The target is a head-tail connector protein from Clostridium.

Target sequence: MLNLEELKNYLRIDYDYEDEFLKELLNISEAYIQSCCGDNYKNNEKLLKLATLAQRKLVADMYTNRNTTIDNKSKRDTMITTIFDLLANAGD

Starting binder sequence: SSFQSKLQEAVTILKQEDPKLATAFLLFLIIIIASNDDDDDDKERIIEELMDDLAEAAKKGGNLKKVLYKFVDKMADEDPEAAEAVKEVIDD

In silico complex, binder last:
């Protein structure tokens, strides 16, 4: 999965004052993916690559939209939330 | 909602075929939905068409991997690296 330095390189961030926020986004995105997919993706190199690409997209999206109000629900956010809710409730 | 119901059916179908396909499908959906792109209505429509195609293929005993492969090719421009990673899982 993505680490802080890889994330900062991807986002082109060269300062440290947002590090705790970025770490929080990494934790949130990994929890979403694990809720979606269980732990089995960690034992498959091809699935782990996909999960890392998904984490990168999630963090970039959350970072870019951090100033968007929670009440402004987009169709995109609803689809993503629906995916996670279904899979968390269905088990693995 | 219609999206939620179709998604649950698609995941159930893919898990029965191969749990790795269900995982790859969900990770790829997260990637294309989270991509920074203006046309969420088109994305929802295309994803719903895929889910309908999976349901039809499952009912007729068709080739689920072929249906997934076609979808991945259709959405490859959203994230070509992710598209290749999904194809590697399908071909595995």
């Amino acid at each position: 999965m993505l680490n802080l330095e890889e994330l900062k390189n991807y986002l082109r961030i060269d300062y440290d004052y947002e590090d705790e926020f970025l770490k929080e986004l990494l934790n949130i995105s990994e929890a979403y993916i694990q809720s979606c997919c269980g732990d089995n993706y960690k034992n498959n190199e091809k699935l782990l690559k996909l999960a890392t690409l998904a984490q990168r997209k999630l963090v970039a999206d959350m970072y870019t939209n951090r100033n968007t109000t929670i009440d402004n629900k987009s169709k995109r956010d609803t689809m993503i939330t629906t995916i996670f809710d279904l899979l968390a409730n269905a088990g693995d | 909602s219609s999206f939620q119901s179709k998604l649950q059916e698609a995941v159930t179908i893919l898990k029965q075929e191969d749990p790795k396909l269900a995982t790859a499908f969900l990770l790829f959906l997260i990637i294309i939905i989270a991509s920074n792109d203006d046309d969420d209505d088109d994305k929802e429509r295309i994803i719903e068409e895929l889910m309908d195609d999976l349901a039809e293929a499952a009912k007729k005993g068709g080739n689920l991997k072929k249906v997934l492969y076609k979808f991945v090719d259709k959405m490859a421009d959203e994230d070509p690296e992710a598209a290749e990673a999904v194809k590697e899982v399908i071909d595995d």

All structures here are modeled, and every statement about binding is a prediction drawn from those models, not a measurement.

## Design 1: positions 26 and 29

L26->E/L29->E is predicted to diminish binding sharply. In the binder's second helix, L26 lies against target L87 and L29 against target I83. E26 only grazes target T82, E29 finds no stable partner, and the binder shifts, losing contacts from its first helix too. Charged side chains probably suit this hydrophobic surface poorly.

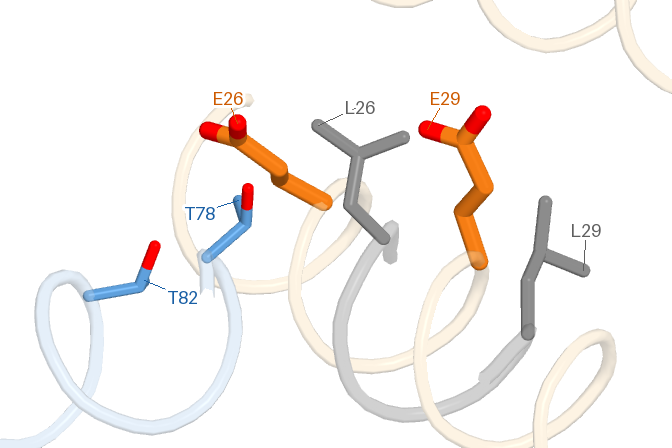
L26->E/L29->E near target T78 and T82, with the old binder overlaid on the new pose, old side chains in gray, new ones in orange and target residues in blue. Each close-up shows one of several predicted models, with close polar atoms joined by dashes; the discussion ignores those that don't recur across predictions.

## Design 2: positions 26, 38 and 55

L26->I/D38->K/A55->T is predicted to boost binding and becomes the parent sequence. I26 keeps target L87 and also reaches C37. Elsewhere, binder K15 forms a salt bridge with target D92, I30 trades target F84 for Y32, and L29 leaves target I83. Positions 38 and 55 make no lasting target contact before or after, so better packing at 26 is a plausible cause, though it is not tested alone.

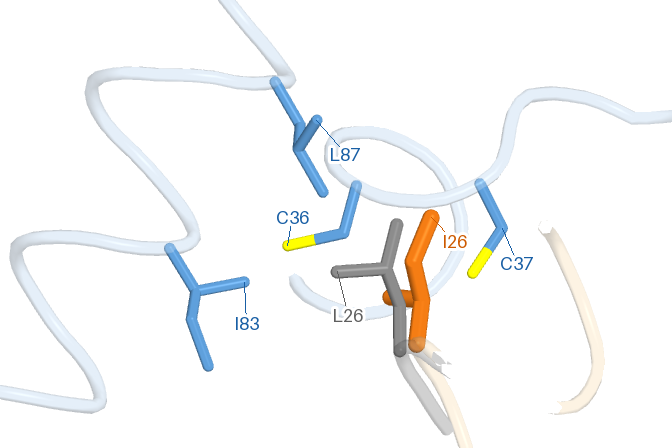
L26->I with target C36, C37, I83 and L87.

## Design 3: positions 4, 34 and 40

Q4->S/A34->L/D40->L is predicted to be neutral. L34 extends from target K57 to L58, R76 and I80. L40 adds target M79 but gives up the aspartate's hydrogen bond to the backbone of target R76, while S4 only brushes target T82 and L86. New packing may offset the lost polar contact. The parent sequence stays.

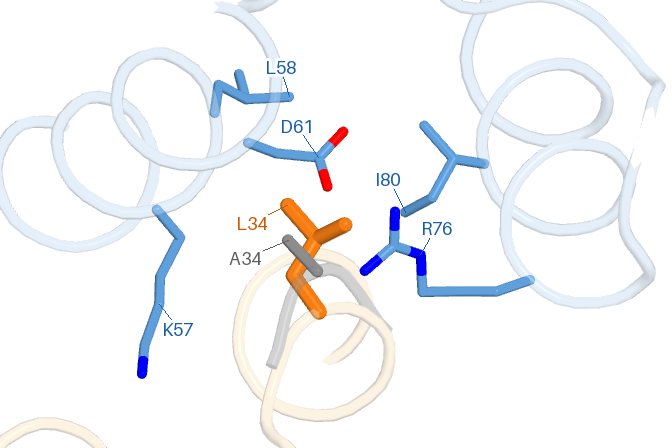
A34->L with target K57, L58, D61, R76 and I80.

## Design 4: positions 7 and 89

Computed binding goes down with L7->V/V89->D, and the pair is dropped. The shorter V7 keeps target L86 but no longer reaches I83. In the binder's last helix, D89 stays beside target K46 without forming a salt bridge and loses L47. Each mutation removes a hydrophobic contact, so either could be responsible.

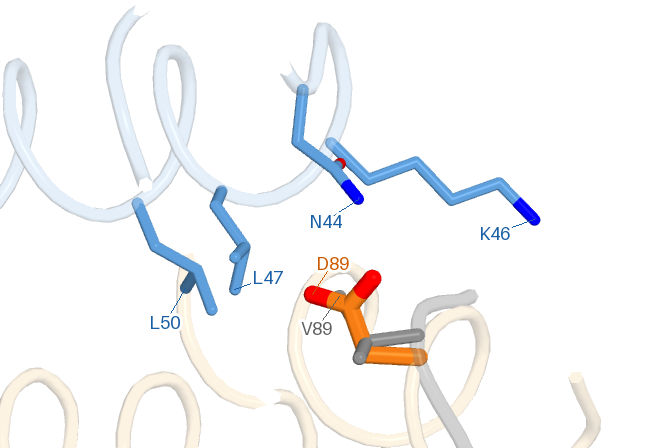
V89->D with target N44, K46, L47 and L50.

## Design 5: positions 20 and 30

K20->L/I30->K is predicted to be strongly deleterious and is not kept. L20 retains target L47 and adds N40. K30 loses the isoleucine's contacts with target Y32 and L58 and meets C36 instead. Putting a charge among these nonpolar side chains is the likelier cause.

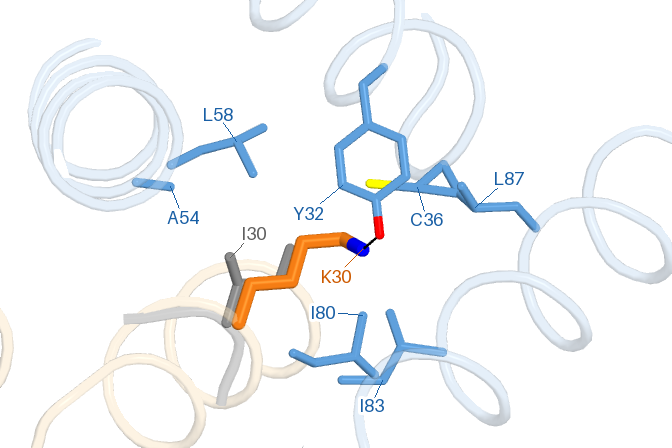
I30->K with target Y32, C36, A54, L58, I80, I83 and L87.

## Design 6: positions 3, 44 and 89

F3->W/E44->Q/V89->I leaves computed binding about level, so the parent sequence stands. W3 adds target I83 to M79 and T82, and I89 adds target L50 to K46 and L47. Q44 still lies against target K75 and M79 but, being uncharged, loses the salt bridge to K75. These changes may cancel, or each may matter little.

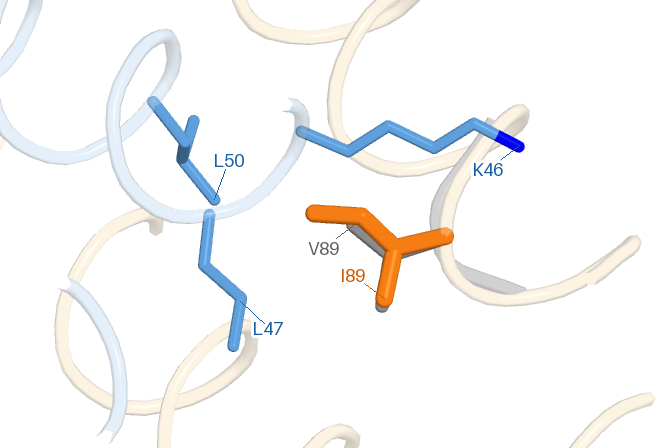
V89->I with target K46, L47 and L50.

## Design 7: positions 30 and 33

I30->L/I33->Y is predicted to diminish binding and is set aside. L30 keeps target Y32 and exchanges L58 for I83. Binder I33 sits against target R76, M79 and I80, whereas Y33 holds only M79, suggesting that the ring fits poorly. The first helix also loses contact with target T82 and L87.

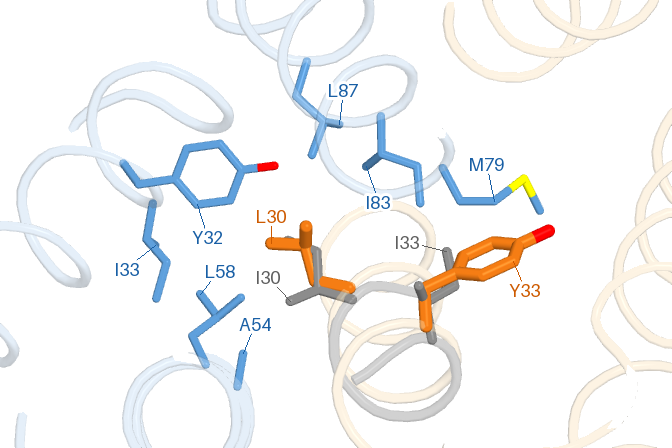
I30->L/I33->Y with target Y32, I33, A54, L58, M79, I83 and L87.

## Design 8: positions 26 and 41

With I26->Y/D41->Q, computed binding goes down, and neither mutation carries forward. Y26 keeps target L87 but moves from C37 to C36, and binder V11 loses L87. Q41 scarcely reaches target K75, the aspartate's salt-bridge partner. Crowding by the tyrosine or the missing charge could explain the decline.

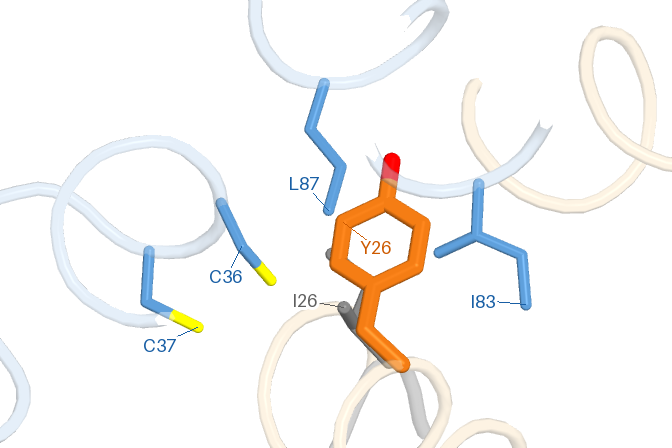
I26->Y with target C36, C37, I83 and L87.

## Design 9: positions 20, 24 and 30

The predicted effect of K20->R/A24->V/I30->L is neutral, leaving the parent sequence in place. R20 rests on target L47 as the lysine does, and V24 firms up a marginal contact with target L50. L30 moves from target Y32 and L58 to I83 and F84, still in hydrophobic surroundings. Its apparent tolerance here points to I33->Y as the main liability in design 7.

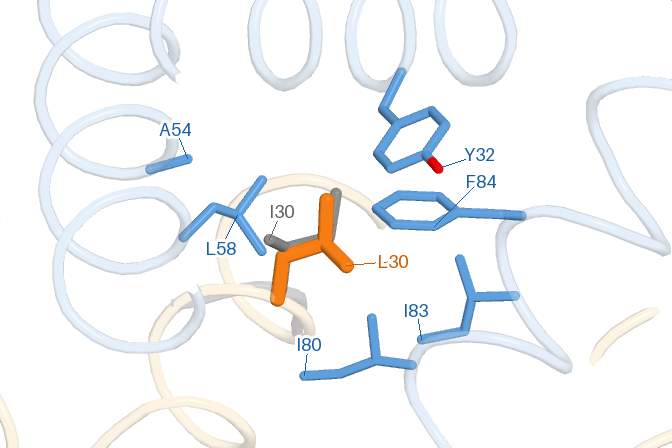
I30->L with target Y32, A54, L58, I80, I83 and F84.

## Design 10: positions 40 and 85

D40->S/A85->V makes little difference to computed binding and is not adopted. S40 keeps target K75 but loses R76, including the backbone hydrogen bond. V85 spreads from target L50 to K46 and K49. As in design 3, that hydrogen bond seems expendable, at least when packing is added elsewhere.

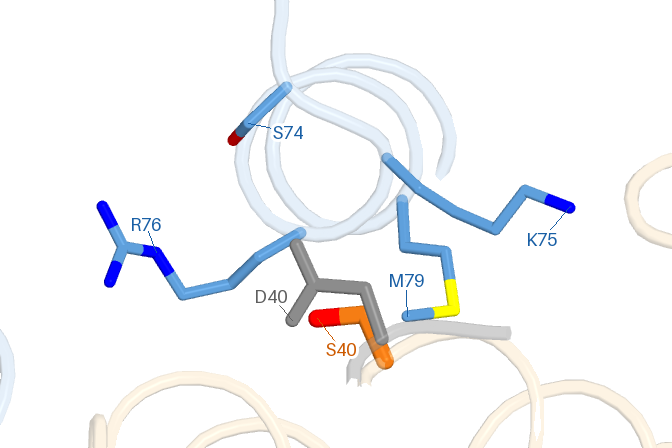
D40->S with target S74, K75, R76 and M79.

## Design 11: positions 4, 33 and 85

Q4->H/I33->L/A85->V is predicted to be neutral, so the parent sequence is retained. H4 contacts target L86 in place of T82. L33 keeps target M79 and swaps R76 and I80 for I83, an exchange that preserves nonpolar packing. V85 again reaches target K46 and K49, with no net gain.

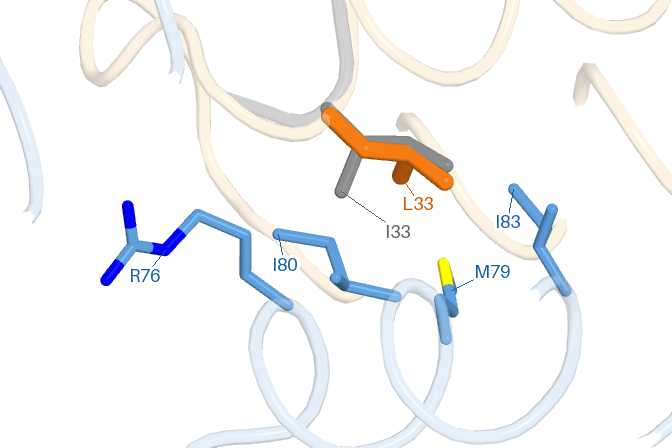
I33->L with target R76, M79, I80 and I83.

## Design 12: positions 20, 33 and 79

Computed binding holds steady with K20->F/I33->D/D79->Y, which is not carried forward. F20 adds target N40 to L47, and Y79, in a binder loop, abandons the salt bridge to target K57. D33 retains target M79 and I80 and makes a backbone hydrogen bond with R76. Position 33 can evidently accept a charge, perhaps because it borders that arginine.

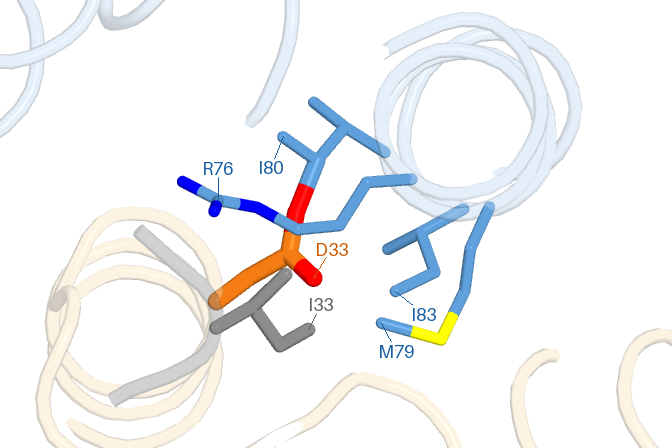
I33->D with target R76, M79, I80 and I83.

## Design 13: positions 8 and 89

Q8->L/V89->I is predicted to have no clear effect on binding, and the parent sequence stays. L8 covers target L86 as the glutamine does, and I89 again picks up target L50. Extra hydrophobicity at these positions appears to offer little.

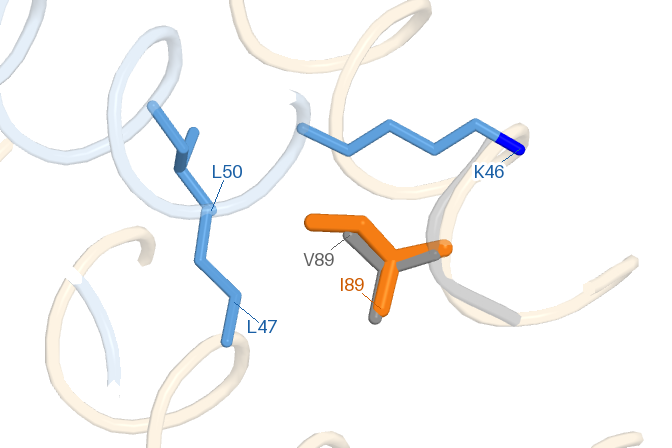
V89->I with target K46, L47 and L50.

## Design 14: positions 4 and 27

Q4->M/L27->I is predicted to be deleterious and is discarded. M4 moves from target T82 to D85 and L86, and binder V11 loses target L87. I27 touches the same target residues as the leucine: C37, L50 and A51. Branching close to the backbone may fit less well there, but the contacts do not settle the cause.

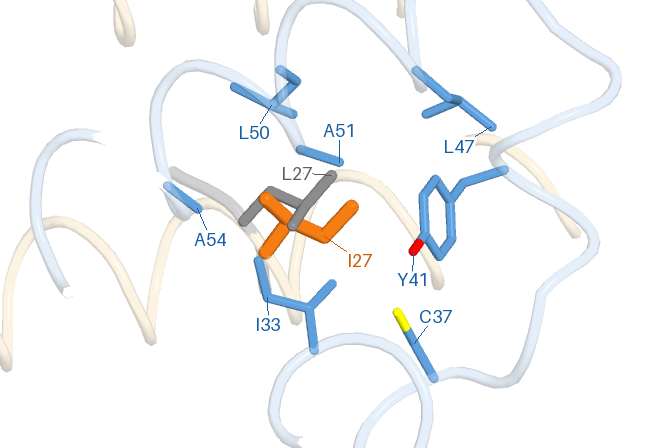
L27->I with target I33, C37, Y41, L47, L50, A51 and A54.

## Design 15: positions 27, 35 and 40

Computed binding goes down steeply with L27->W/S35->W/D40->W, so the parent sequence remains. W27 adds target I33, Y41 and L47, and W40 adds target N72 and M79. However, the hydrogen bonds from S35 to target K57 and from D40 to target R76 disappear, and binder V11, K20 and T23 lose target L87, L47 and C37, respectively. The bulky rings may gain their contacts by displacing neighbors.

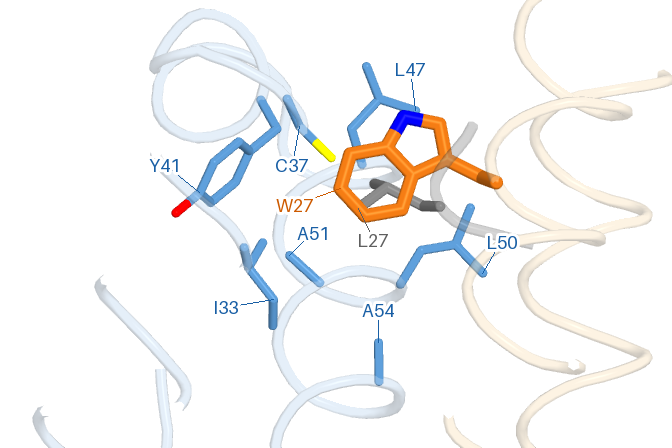
L27->W with target I33, C37, Y41, L47, L50, A51 and A54.

## Design 16: positions 4 and 27

Q4->A/L27->M is predicted to be beneficial and becomes the parent sequence. M27 keeps target C37, L50 and A51 and extends to Y41, while binder I30 gains target A54. A4 only skims target T82 and L86, and binder K15 loses its salt bridge to target D92. A flexible, unbranched methionine plausibly fills the pocket without crowding it, although the alanine may also contribute.

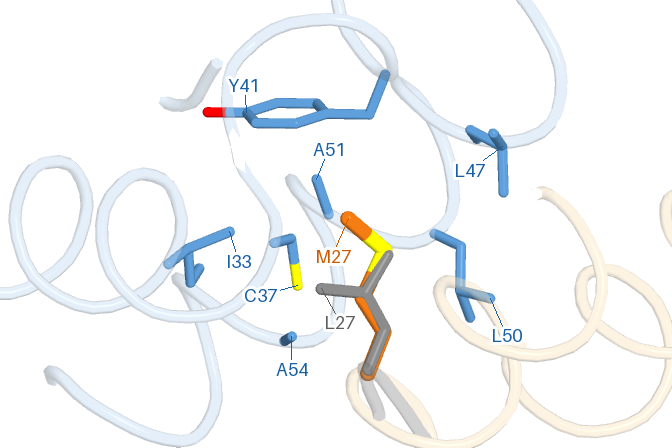
L27->M with target I33, C37, Y41, L47, L50, A51 and A54.

## What the target wants

The best design is design 16, which carries Q4->A/L26->I/L27->M/D38->K/A55->T and is predicted to bind far better than the starting binder, with a confidently modeled interface.

Final binder sequence: SSFASKLQEAVTILKQEDPKLATAFIMFLIIIIASNDKDDDDKERIIEELMDDLTEAAKKGGNLKKVLYKFVDKMADEDPEAAEAVKEVIDD

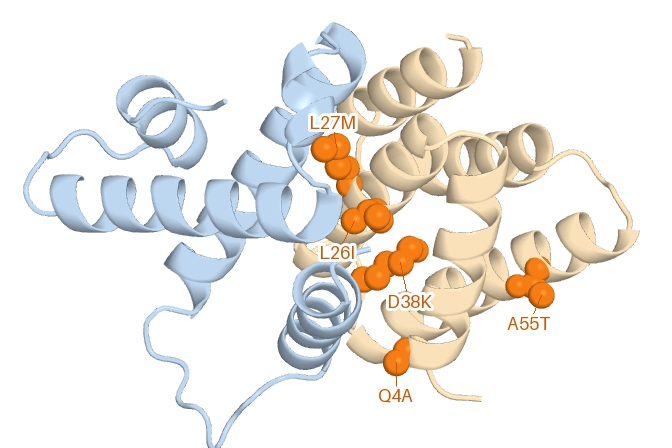
The final complex, with the target in pale blue, the binder in pale orange and side chains that differ from the start as orange spheres.

The predictions favor medium-sized hydrophobic side chains along the binder's second helix: isoleucine at 26 against target C37 and L87, methionine at 27 against target C37, Y41, L50 and A51, and isoleucine, or possibly leucine, at 30 near target Y32, A54 and L58. Nonpolar residues on the flanking helices support this core, with F3, L7 and V11 covering the target helix from M79 to L87, and V89 or I89 meeting target L47.

Around the core, binder D41 and E44 pair with target K75, D79 with target K57, E81 with target R56, and D92 with target K46. Some of these salt bridges can be lost in predicted neutral designs, and positions 8, 20 and 85 also appear tolerant.

The predictions disfavor designs with charges at 26 and 29 or at 30, large aromatic rings at 26, 27 or 33, or reduced hydrophobic packing at 7 and 89. Because mutations are always tested in combination, these preferences are inferences, but they favor a close fit in the core over simply touching more of the target.